Designing a minibinder for a DUF6968 domain-containing protein from Duganella

Target sequence: MVAKLEYKKNMMKIDNPTVIATHDFIWYKNDGTTVPMQIMIGAPYRQDTDWACPCAIFGFEGRYADIMGISSIQALSLAISLVKERLRWMIETGEVLDLSQDGKHIGAEFIESLFGGR

Starting binder sequence: MKLTEEEQQEASAYFSNLAFYVDKMLGNPKRAETTRKKLHEYVNKNDYESGLKYAEKVEESLQ

Predicted structure:
């Protein structure tokens, strides 16, 4: 089971992706510990006739398998969507996130704003 | 067998990738919602073994 899981992850994760965007958070876990979190989007790269885009939420789920798309734009857009959806999931399920220094709880409106929405 | 914290994190990422694939790549948001909820219910129960078994069944059904 574990070996199969690691195999799938290794097949879909480029080593040392070129980082193109990040944003930091602080996660206040229910057990009282604090965990630094960082979302990361990597540069899309060519994978055969398709494209792949690295992404991660370090401190939460870590690296995701690189997201495939038919173009670099699609791969990038989909990778950003995954990261945004996982952050929304954290807020929706009651996880408490702050920015690094401000101590201000972030909610769904901040997540939308960070990703270019209102 | 109990997974390490690192293995649990990797499993959770895999579950999220799988549900996202069903949603966006297969264009089946209803199935994706069911898949995501069930996988993350297993995570919330700390039952990664059942989660991994369910994920394997989902993958087999996609072939």
């Amino acid at each position: 089971m574990v070996a199969k899981l690691e195999y799938k992850k290794n097949m879909m994760k480029i080593d040392n992706p070129t980082v193109i965007a990040t944003h930091d958070f602080i996660w206040y876990k229910n057990d009282g510990t604090t965990v630094p979190m960082q979302i990361m989007i990597g540069a899309p790269y060519r994978q055969d006739t398709d494209w792949a885009c690295p992404c991660a939420i370090f401190g939460f789920e870590g690296r995701y398998a690189d997201i495939m798309g038919i173009s670099s734009i699609q791969a990038l857009s989909l990778a950003i969507s995954l990261v945004k959806e996982r952050l929304r999931w954290m807020i929706e399920t009651g996880e408490v996130l702050d920015l690094s220094q401000d101590g201000k709880h972030i909610g769904a409106e901040f997540i939308e704003s960070l990703f270019g929405g209102r | 067998m109990k997974l390490t914290e690192e293995e649990q994190q990797e499993a959770s990422a895999y579950f999220s990738n799988l549900a996202f694939y069903v949603d966006k790549m297969l264009g089946n948001p209803k199935r994706a919602e069911t898949t995501r909820k069930k996988l993350h219910e297993y995570v919330n129960k700390n039952d990664y073994e059942s989660g991994l078994k369910y994920a394997e069944k989902v993958e087999e059904s996609l072939q």

The binder has 63 residues and three helices. At the start, helix 1 lies across target Phe60, Glu61, Tyr64 and Ala65 and reaches Leu78, Ser81, Leu82 and Arg86. Helix 2 meets target Arg86 and Trp89, and helix 3 meets target Leu5 and Lys8. All structures and binding effects described here are computed, not measured.

Mutations are always in the binder, and the partners they contact are in the target. Each mutant is made from, and compared with, the parent sequence, meaning the best design so far.

Mutant 1. What do Gln9→Lys, Asn17→Gln and His40→Arg do? Gln9 rests on target Phe60 and Glu61, Asn17 lies against Tyr64 and hydrogen-bonds to the Ala65 backbone, and His40 touches Trp89 and hydrogen-bonds to Arg86. Result: Predicted binding is much weaker. Gln17 keeps the backbone bond, but Lys9 only grazes Glu61, and Arg40 loses the bond to target Arg86. A second arginine probably makes a poor partner for that positive side chain.

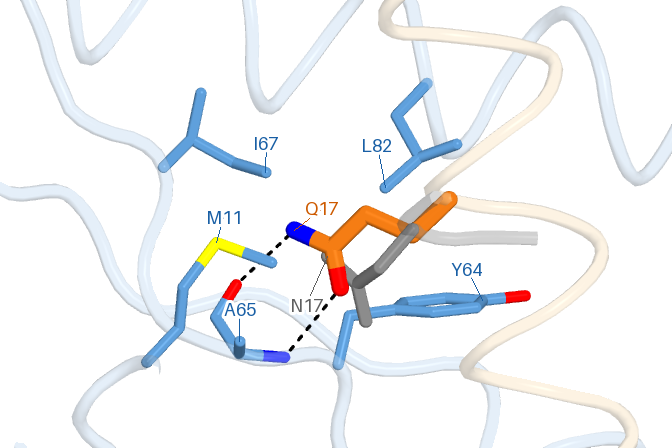
Asn17→Gln near target Tyr64, Ala65 and Ile67, with the old side chain gray, the new one orange and target residues blue. Each close-up shows one of several predicted models, with close polar atoms joined by dashes; the text counts only contacts that most of the models share.

Mutant 2. How does the binder respond to Glu10→Pro, Ser12→Phe and Phe20→Tyr? Glu10 forms a salt bridge with target Lys9, Ser12 hydrogen-bonds to Glu61, and Phe20 sits against Leu78, Ser81 and Leu82. Result: The set is expected to hurt greatly. The binder docks differently, with Tyr20 hydrogen-bonding to target Asp50. The hydroxyl may suit the leucine patch poorly, and proline may distort helix 1.

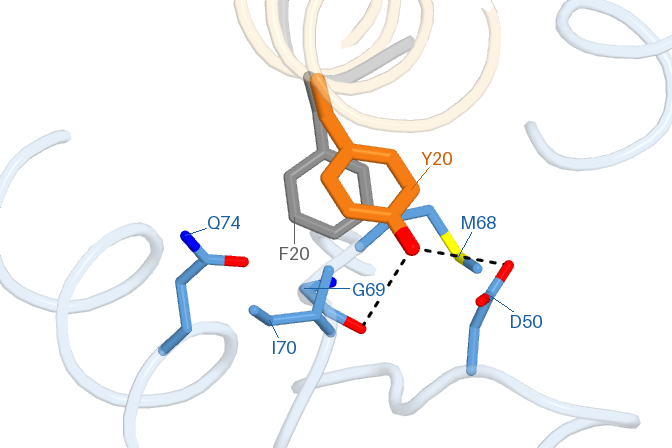
Phe20→Tyr in superimposed models, with target Asp50, Met68 and Ile70.

Mutant 3. What follows from Glu10→Arg, Ala13→Lys and Glu56→Met? Glu10 pairs with target Lys9, Ala13 nestles against Glu61 and Tyr64, and Glu56 brushes Lys4. Result: These mutations are predicted to weaken binding sharply. No reliable docking emerges. Plausibly, Arg10 repels target Lys9 while Lys13 overfills the alanine's space.

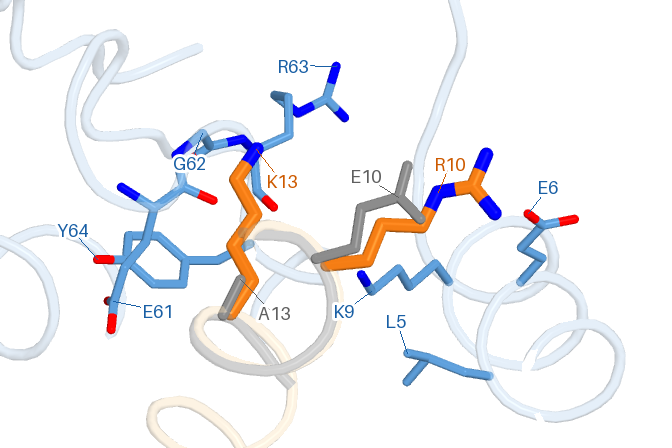
Ala13→Lys and Glu10→Arg, overlaid on the parent near target Lys9, Glu61 and Tyr64.

Mutant 4. How do Leu3→Trp, Ala13→Ile and Glu59→Ser fare? Leu3 skims target Val2, Ala13 contacts Glu61 and Tyr64, and Glu59 makes a salt bridge with Lys8. Result: Predicted binding is far weaker, and the binder's placement is uncertain. Both charged and nonpolar replacements of Ala13 have now accompanied large losses, which suggests a size limit.

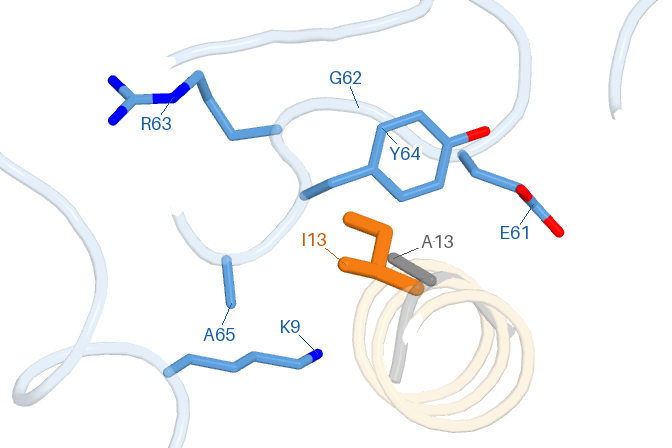
Ala13→Ile, overlaid on the parent near target Glu61 and Tyr64.

Mutant 5. What happens with Leu3→Tyr, Gln9→Lys and Asn17→Ala? Leu3 lightly touches target Val2, Gln9 lies on Phe60 and Glu61, and Asn17 meets Tyr64 and the Ala65 backbone. Result: This combination is expected to hurt considerably. The binder shifts, Tyr3 and Ala17 have no lasting partners, and Lys9 makes only glancing contact. Alanine cannot replace the asparagine's side-chain hydrogen bond, which may help position helix 1.

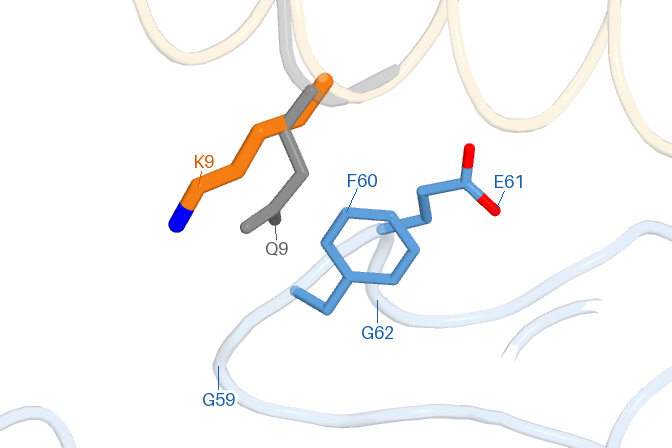
Gln9→Lys beside target Phe60 and Glu61.

Mutant 6. What is the effect of Glu7→Gln, Tyr14→Met and Phe20→Leu? Glu7 grazes target Leu5, Tyr14 leans on Lys8, and Phe20 covers Leu78, Ser81 and Leu82. Result: Predicted binding is much weaker, with no dependable model of the complex. Leucine is nonpolar but may not fill the patch as a flat ring does. Losing the Tyr14 ring could also contribute.

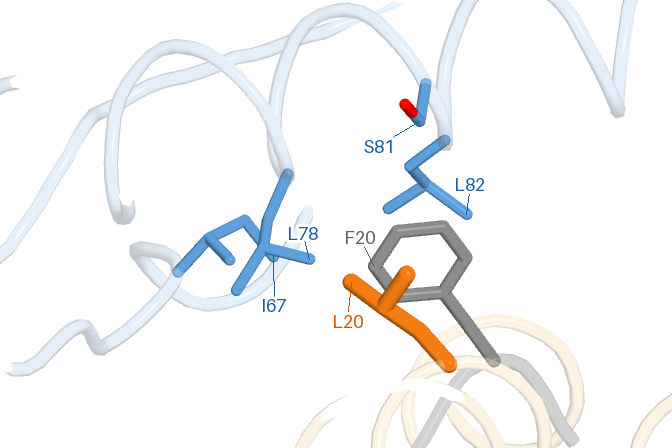
Phe20→Leu near target Leu78, Ser81 and Leu82.

Mutant 7. What comes of Glu7→Leu, Ala13→Lys and Glu56→Leu? The two glutamates only brush target Leu5 and Lys4, while Ala13 fits against Glu61 and Tyr64. Result: The trio is predicted to weaken binding greatly, and docking is unresolved. Since the glutamates contribute little contact, crowding by Lys13 is the likeliest cause, despite the negative Glu61 nearby.

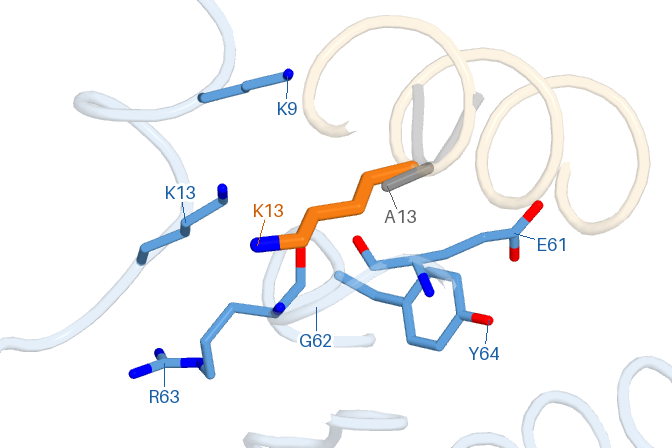
Ala13→Lys, overlaid on the parent near target Glu61, Arg63 and Tyr64.

Mutant 8. How do Gln9→Val, Tyr14→Phe and His40→Glu affect the complex? Gln9 contacts target Phe60 and Glu61, Tyr14 contacts Lys8, and His40 meets Arg86 and Trp89. Result: They are expected to hurt badly. In a different docking arrangement, Val9 touches target Glu61 and Tyr64, and Phe14 touches Tyr7 and Met11. Glu40 finds no steady partner, so a charge opposite to target Arg86 does not appear to be enough.

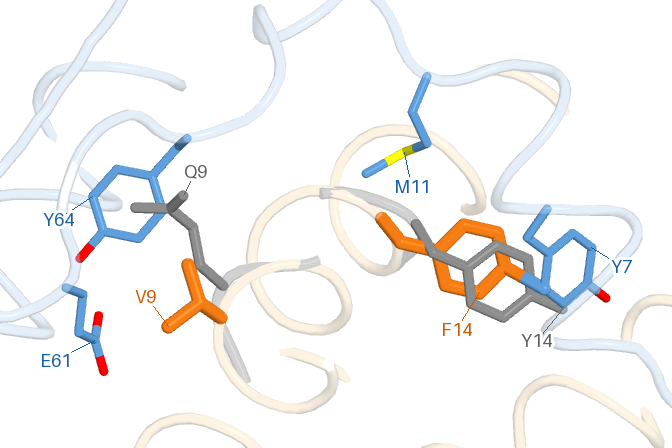
Gln9→Val and Tyr14→Phe in superimposed models, with target Tyr7, Met11, Glu61 and Tyr64.

Mutant 9. Where do Tyr14→Phe, Phe20→Trp and Leu52→Asn lead? Tyr14 rests on target Lys8, Phe20 on the Leu78 and Leu82 patch, and Leu52 on Leu5. Result: Predicted binding is far weaker. The binder sits differently, Asn52 loses contact, and Trp20 lies by target Tyr7, Asp50, Met68 and Gly69. Like tyrosine, tryptophan ends up away from the leucines, perhaps because it fits them poorly.

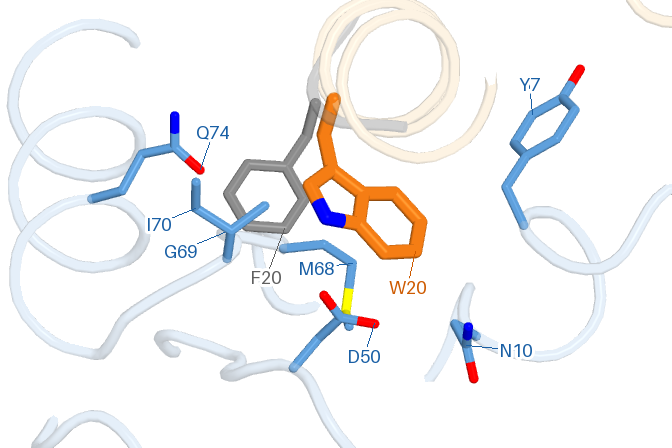
Phe20→Trp in superimposed models, with target Tyr7, Asp50 and Met68.

Mutant 10. What do Ser12→Ala, Leu52→Met and Glu56→Gln change? Ser12 hydrogen-bonds to target Glu61, Leu52 lies against Leu5, and Glu56 skims Lys4. Result: Predicted binding is about the same, and the parent sequence stays. Ala12 and Met52 barely reach the old partners, Gln56 has none, and binder Gln9 leaves target Phe60. These contacts, including the serine's hydrogen bond, seem dispensable here.

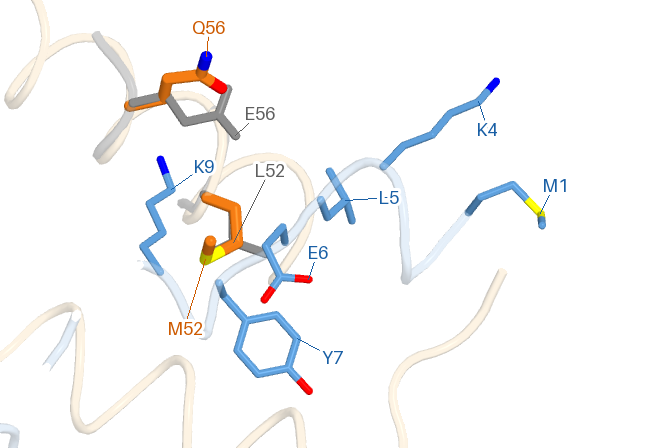
Leu52→Met and Glu56→Gln near target Lys4 and Leu5.

Mutant 11. How does the design take Glu10→Ser, Asn17→Asp and Phe20→Tyr? Glu10 pairs with target Lys9, Asn17 bonds to the Ala65 backbone, and Phe20 contacts Leu78 and Leu82. Result: The mutations are predicted to weaken binding severely, leaving no trustworthy placement. Aspartate lacks asparagine's hydrogen-bond donor, and tyrosine brings a polar group to a largely nonpolar patch. Either could be responsible, as could the missing salt bridge.

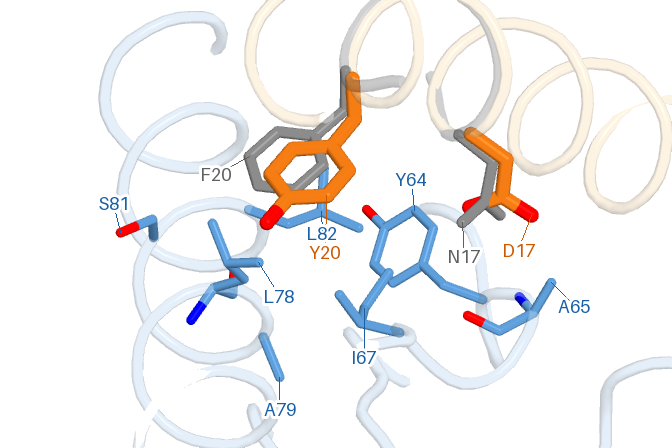
Asn17→Asp and Phe20→Tyr, overlaid on the parent near target Ala65, Leu78 and Leu82.

Mutant 12. What about Glu10→Leu, Ala11→Ser and Phe20→Trp? Glu10 bridges to target Lys9, Ala11 grazes Leu5, and Phe20 sits on Leu78, Ser81 and Leu82. Result: Predicted binding is much weaker, and the model cannot place the binder with confidence. Larger, smaller and more polar replacements of Phe20 have all appeared in poor mutants, suggesting a close fit, though none is tested alone.

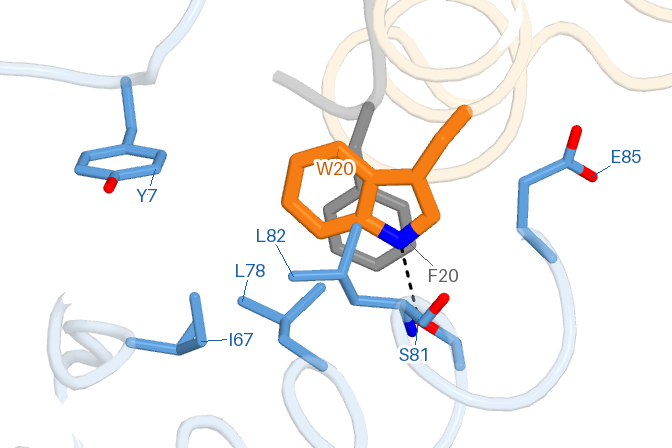
Phe20→Trp near target Leu78, Leu82 and Glu85.

Mutant 13. What follows from Tyr21→Phe, Met25→Gln and Glu59→Leu? Tyr21 has no steady partner, Met25 touches target Leu78, and Glu59 forms a salt bridge with Lys8. Result: Predicted binding is stronger, and this mutant becomes the parent sequence. The binder shifts so that Phe21 rests on target Tyr7, Leu59 meets Lys4 and Tyr7, and Gln25 hydrogen-bonds to the Met68 backbone. Binder Leu18 also gains contact with target Tyr7, and binder Leu26 with target Ala3. A nonpolar cluster around Tyr7 and the new hydrogen bond may together outweigh the lost salt bridge.

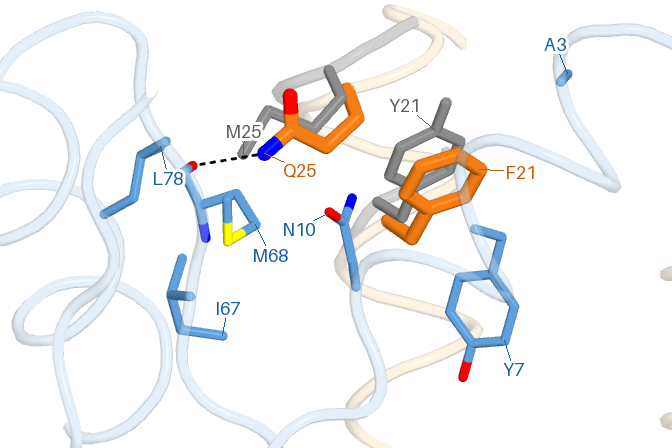
Met25→Gln and Tyr21→Phe near target Tyr7, Met68 and Leu78.

Mutant 14. How do Lys24→Asn, Leu59→Ile and Gln63→Lys fare? Lys24 lies on target Leu78, Leu59 on Lys4 and Tyr7, and Gln63 touches Met1 and shares a backbone hydrogen bond with it. Result: They are expected to hurt. Asn24 hardly reaches Leu78, Ile59 keeps only Tyr7, and Lys63 loses contact, as does binder Leu26 with target Ala3. Several small losses probably add up.

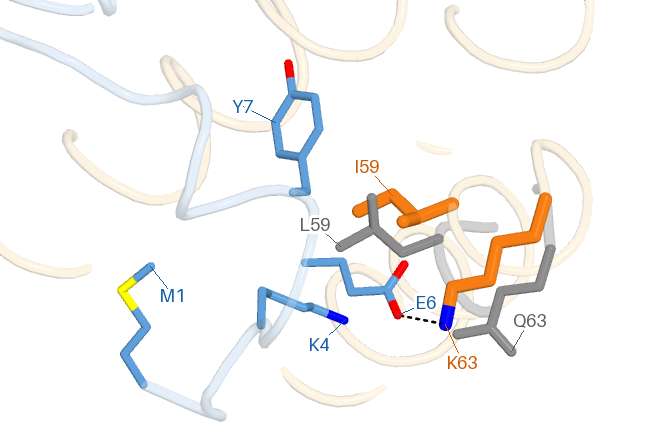
Leu59→Ile and Gln63→Lys near target Met1, Lys4 and Tyr7.

Mutant 15. What happens with Gln9→Ile, Arg36→Leu and Leu62→Trp? Gln9 now hydrogen-bonds to the target Phe60 backbone, Arg36 rests on Trp89, and Leu62 shares a backbone hydrogen bond with Met1. Result: Predicted binding is far weaker, with no reliable docking. Isoleucine cannot supply the glutamine's bond, and leucine may cover Trp89 less well than a long arginine.

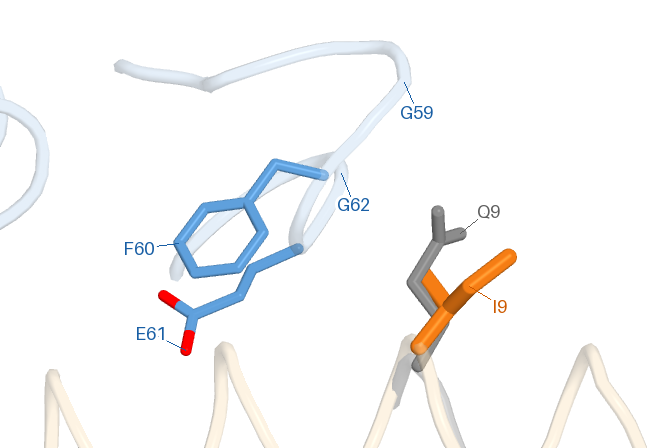
Gln9→Ile, overlaid on the parent near target Phe60 and Glu61.

Mutant 16. What is the effect of Arg36→Phe, Lys37→Tyr and Leu62→Gln? Arg36 lies against target Trp89, Lys37 brushes it, and the Leu62 backbone bonds to Met1. Result: The set is predicted to weaken binding substantially. Phe36 contacts target Arg86 and Trp89, but Tyr37 and Gln62 have no lasting partners, and binder Gln63 no longer rests on target Met1. Trp89 may prefer positive side chains beside its ring, and the loosened binder tail could matter too.

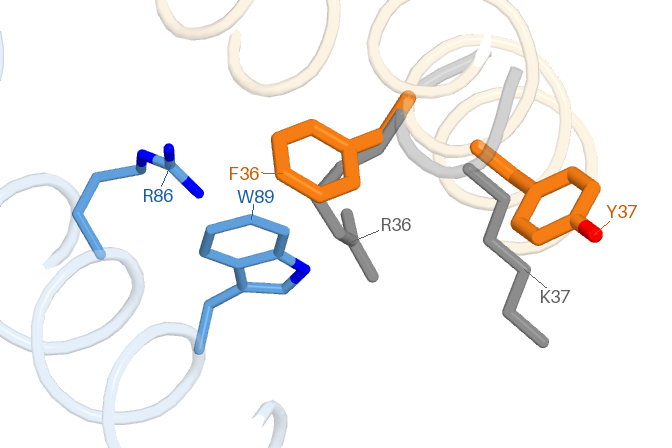
Arg36→Phe and Lys37→Tyr near target Arg86 and Trp89.

Mutant 17. What do Leu18→Val, Lys24→Leu and Leu59→Gln bring? Leu18 and Leu59 both contact target Tyr7, Leu18 also through a backbone hydrogen bond, and Lys24 touches Leu78. Result: Predicted binding is weaker. The binder shifts, Leu24 stays on target Leu78, Val18 loses contact, and Gln59 hydrogen-bonds to target Asn10. Binder Phe21 leaves Tyr7, and binder Gln25 loses its bond to Met68. Binder Glu10 and Leu52 reach Tyr7 instead, but apparently cannot replace the cluster.

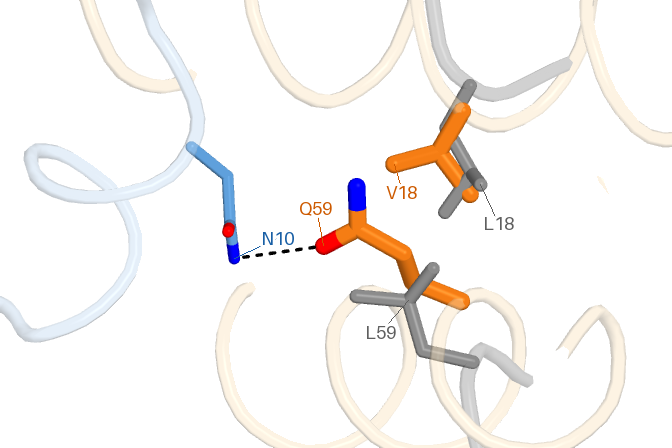
Leu59→Gln and Leu18→Val in superimposed models, with target Asn10.

Mutant 18. How do Ala32→Gly, Thr35→Ile and Leu39→Phe affect the design? All three lie in helix 2, without steady target contacts. Result: They are expected to help, and this mutant becomes the parent sequence. The new residues have no steady target partners either. Elsewhere, binder Leu62 gains target Lys4, while binder Lys24 leaves Leu78. These contacts do not explain the gain, which might come from packing within the binder.

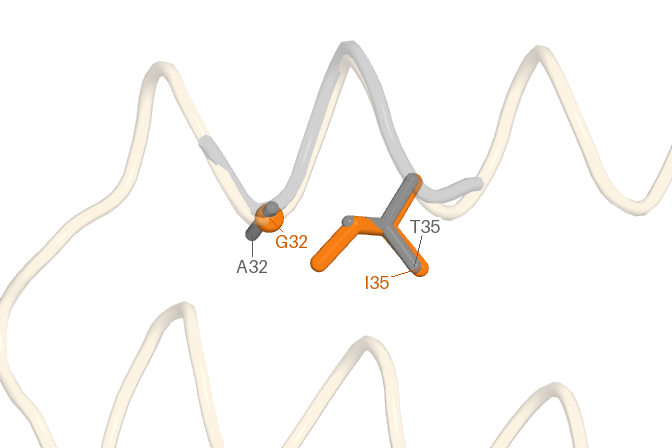
Ala32→Gly and Thr35→Ile, with no target residue close enough to draw.

Mutant 19. What comes of Ala13→Val, Asp23→Ser and Arg36→Ala? Ala13 contacts target Glu61 and Tyr64, Asp23 sits near the like-charged Glu85, and Arg36 now forms a salt bridge with Glu85 while touching Trp89. Result: Predicted binding is much weaker. Val13 keeps both partners, but Ser23 and Ala36 have none. Binder Ser12 loses target Glu61, and binder Gln9 no longer rests on Phe60. Valine may nudge helix 1 outward, and that, with the arginine's lost contacts, probably outweighs any relief of repulsion.

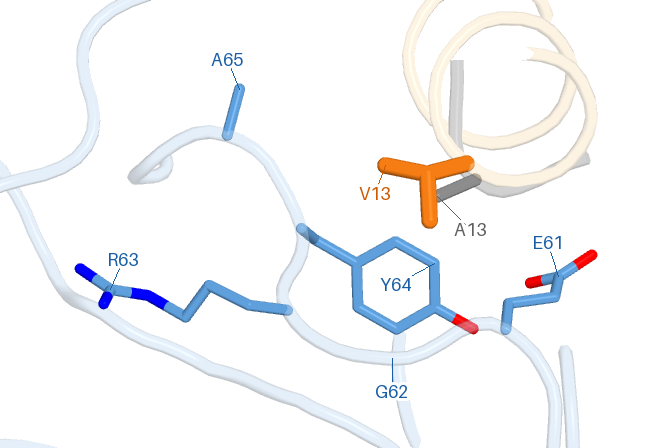
Ala13→Val beside target Glu61 and Tyr64.

The best design overall is mutant 18, which carries Tyr21→Phe, Met25→Gln, Ala32→Gly, Thr35→Ile, Leu39→Phe and Glu59→Leu. Its interface is modelled with confidence, and its predicted binding is stronger than that of the starting binder.

Final binder sequence: MKLTEEEQQEASAYFSNLAFFVDKQLGNPKRGETIRKKFHEYVNKNDYESGLKYAEKVLESLQ

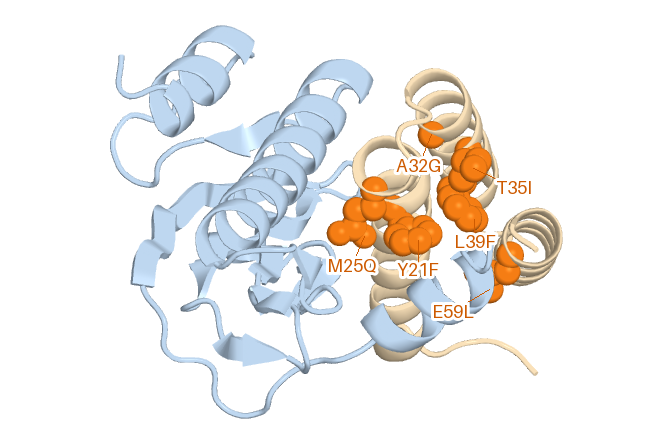
The whole final complex, with the target pale blue, the binder pale orange and side chains that differ from the start as orange spheres.

What does this target want from a binder? Because every mutant combines mutations, preferences at single positions are inferences. On binder helix 1, the predictions favor a small Ala13 against target Glu61 and Tyr64, and a plain aromatic Phe20 on target Leu78, Ser81 and Leu82. They favor amide side chains at binder Gln9, Asn17 and Gln25, which hydrogen-bond to the target backbone at Phe60, Ala65 and Met68. Binder Ser16 bonds to target Glu61 and Arg86, but its importance is untested.

Around target Tyr7, the predictions favor the nonpolar binder residues Leu18, Phe21 and Leu59. On helix 2, they favor a long, positive Arg36 at target Glu85 and Trp89, with His40 alongside and Gly32, Ile35 and Phe39 kept as a set. They argue against enlarging binder residue 13, replacing Phe20, Gln9 or Asn17, putting arginine or glutamate at 40, removing the charge at 36, or thinning the cluster around target Tyr7.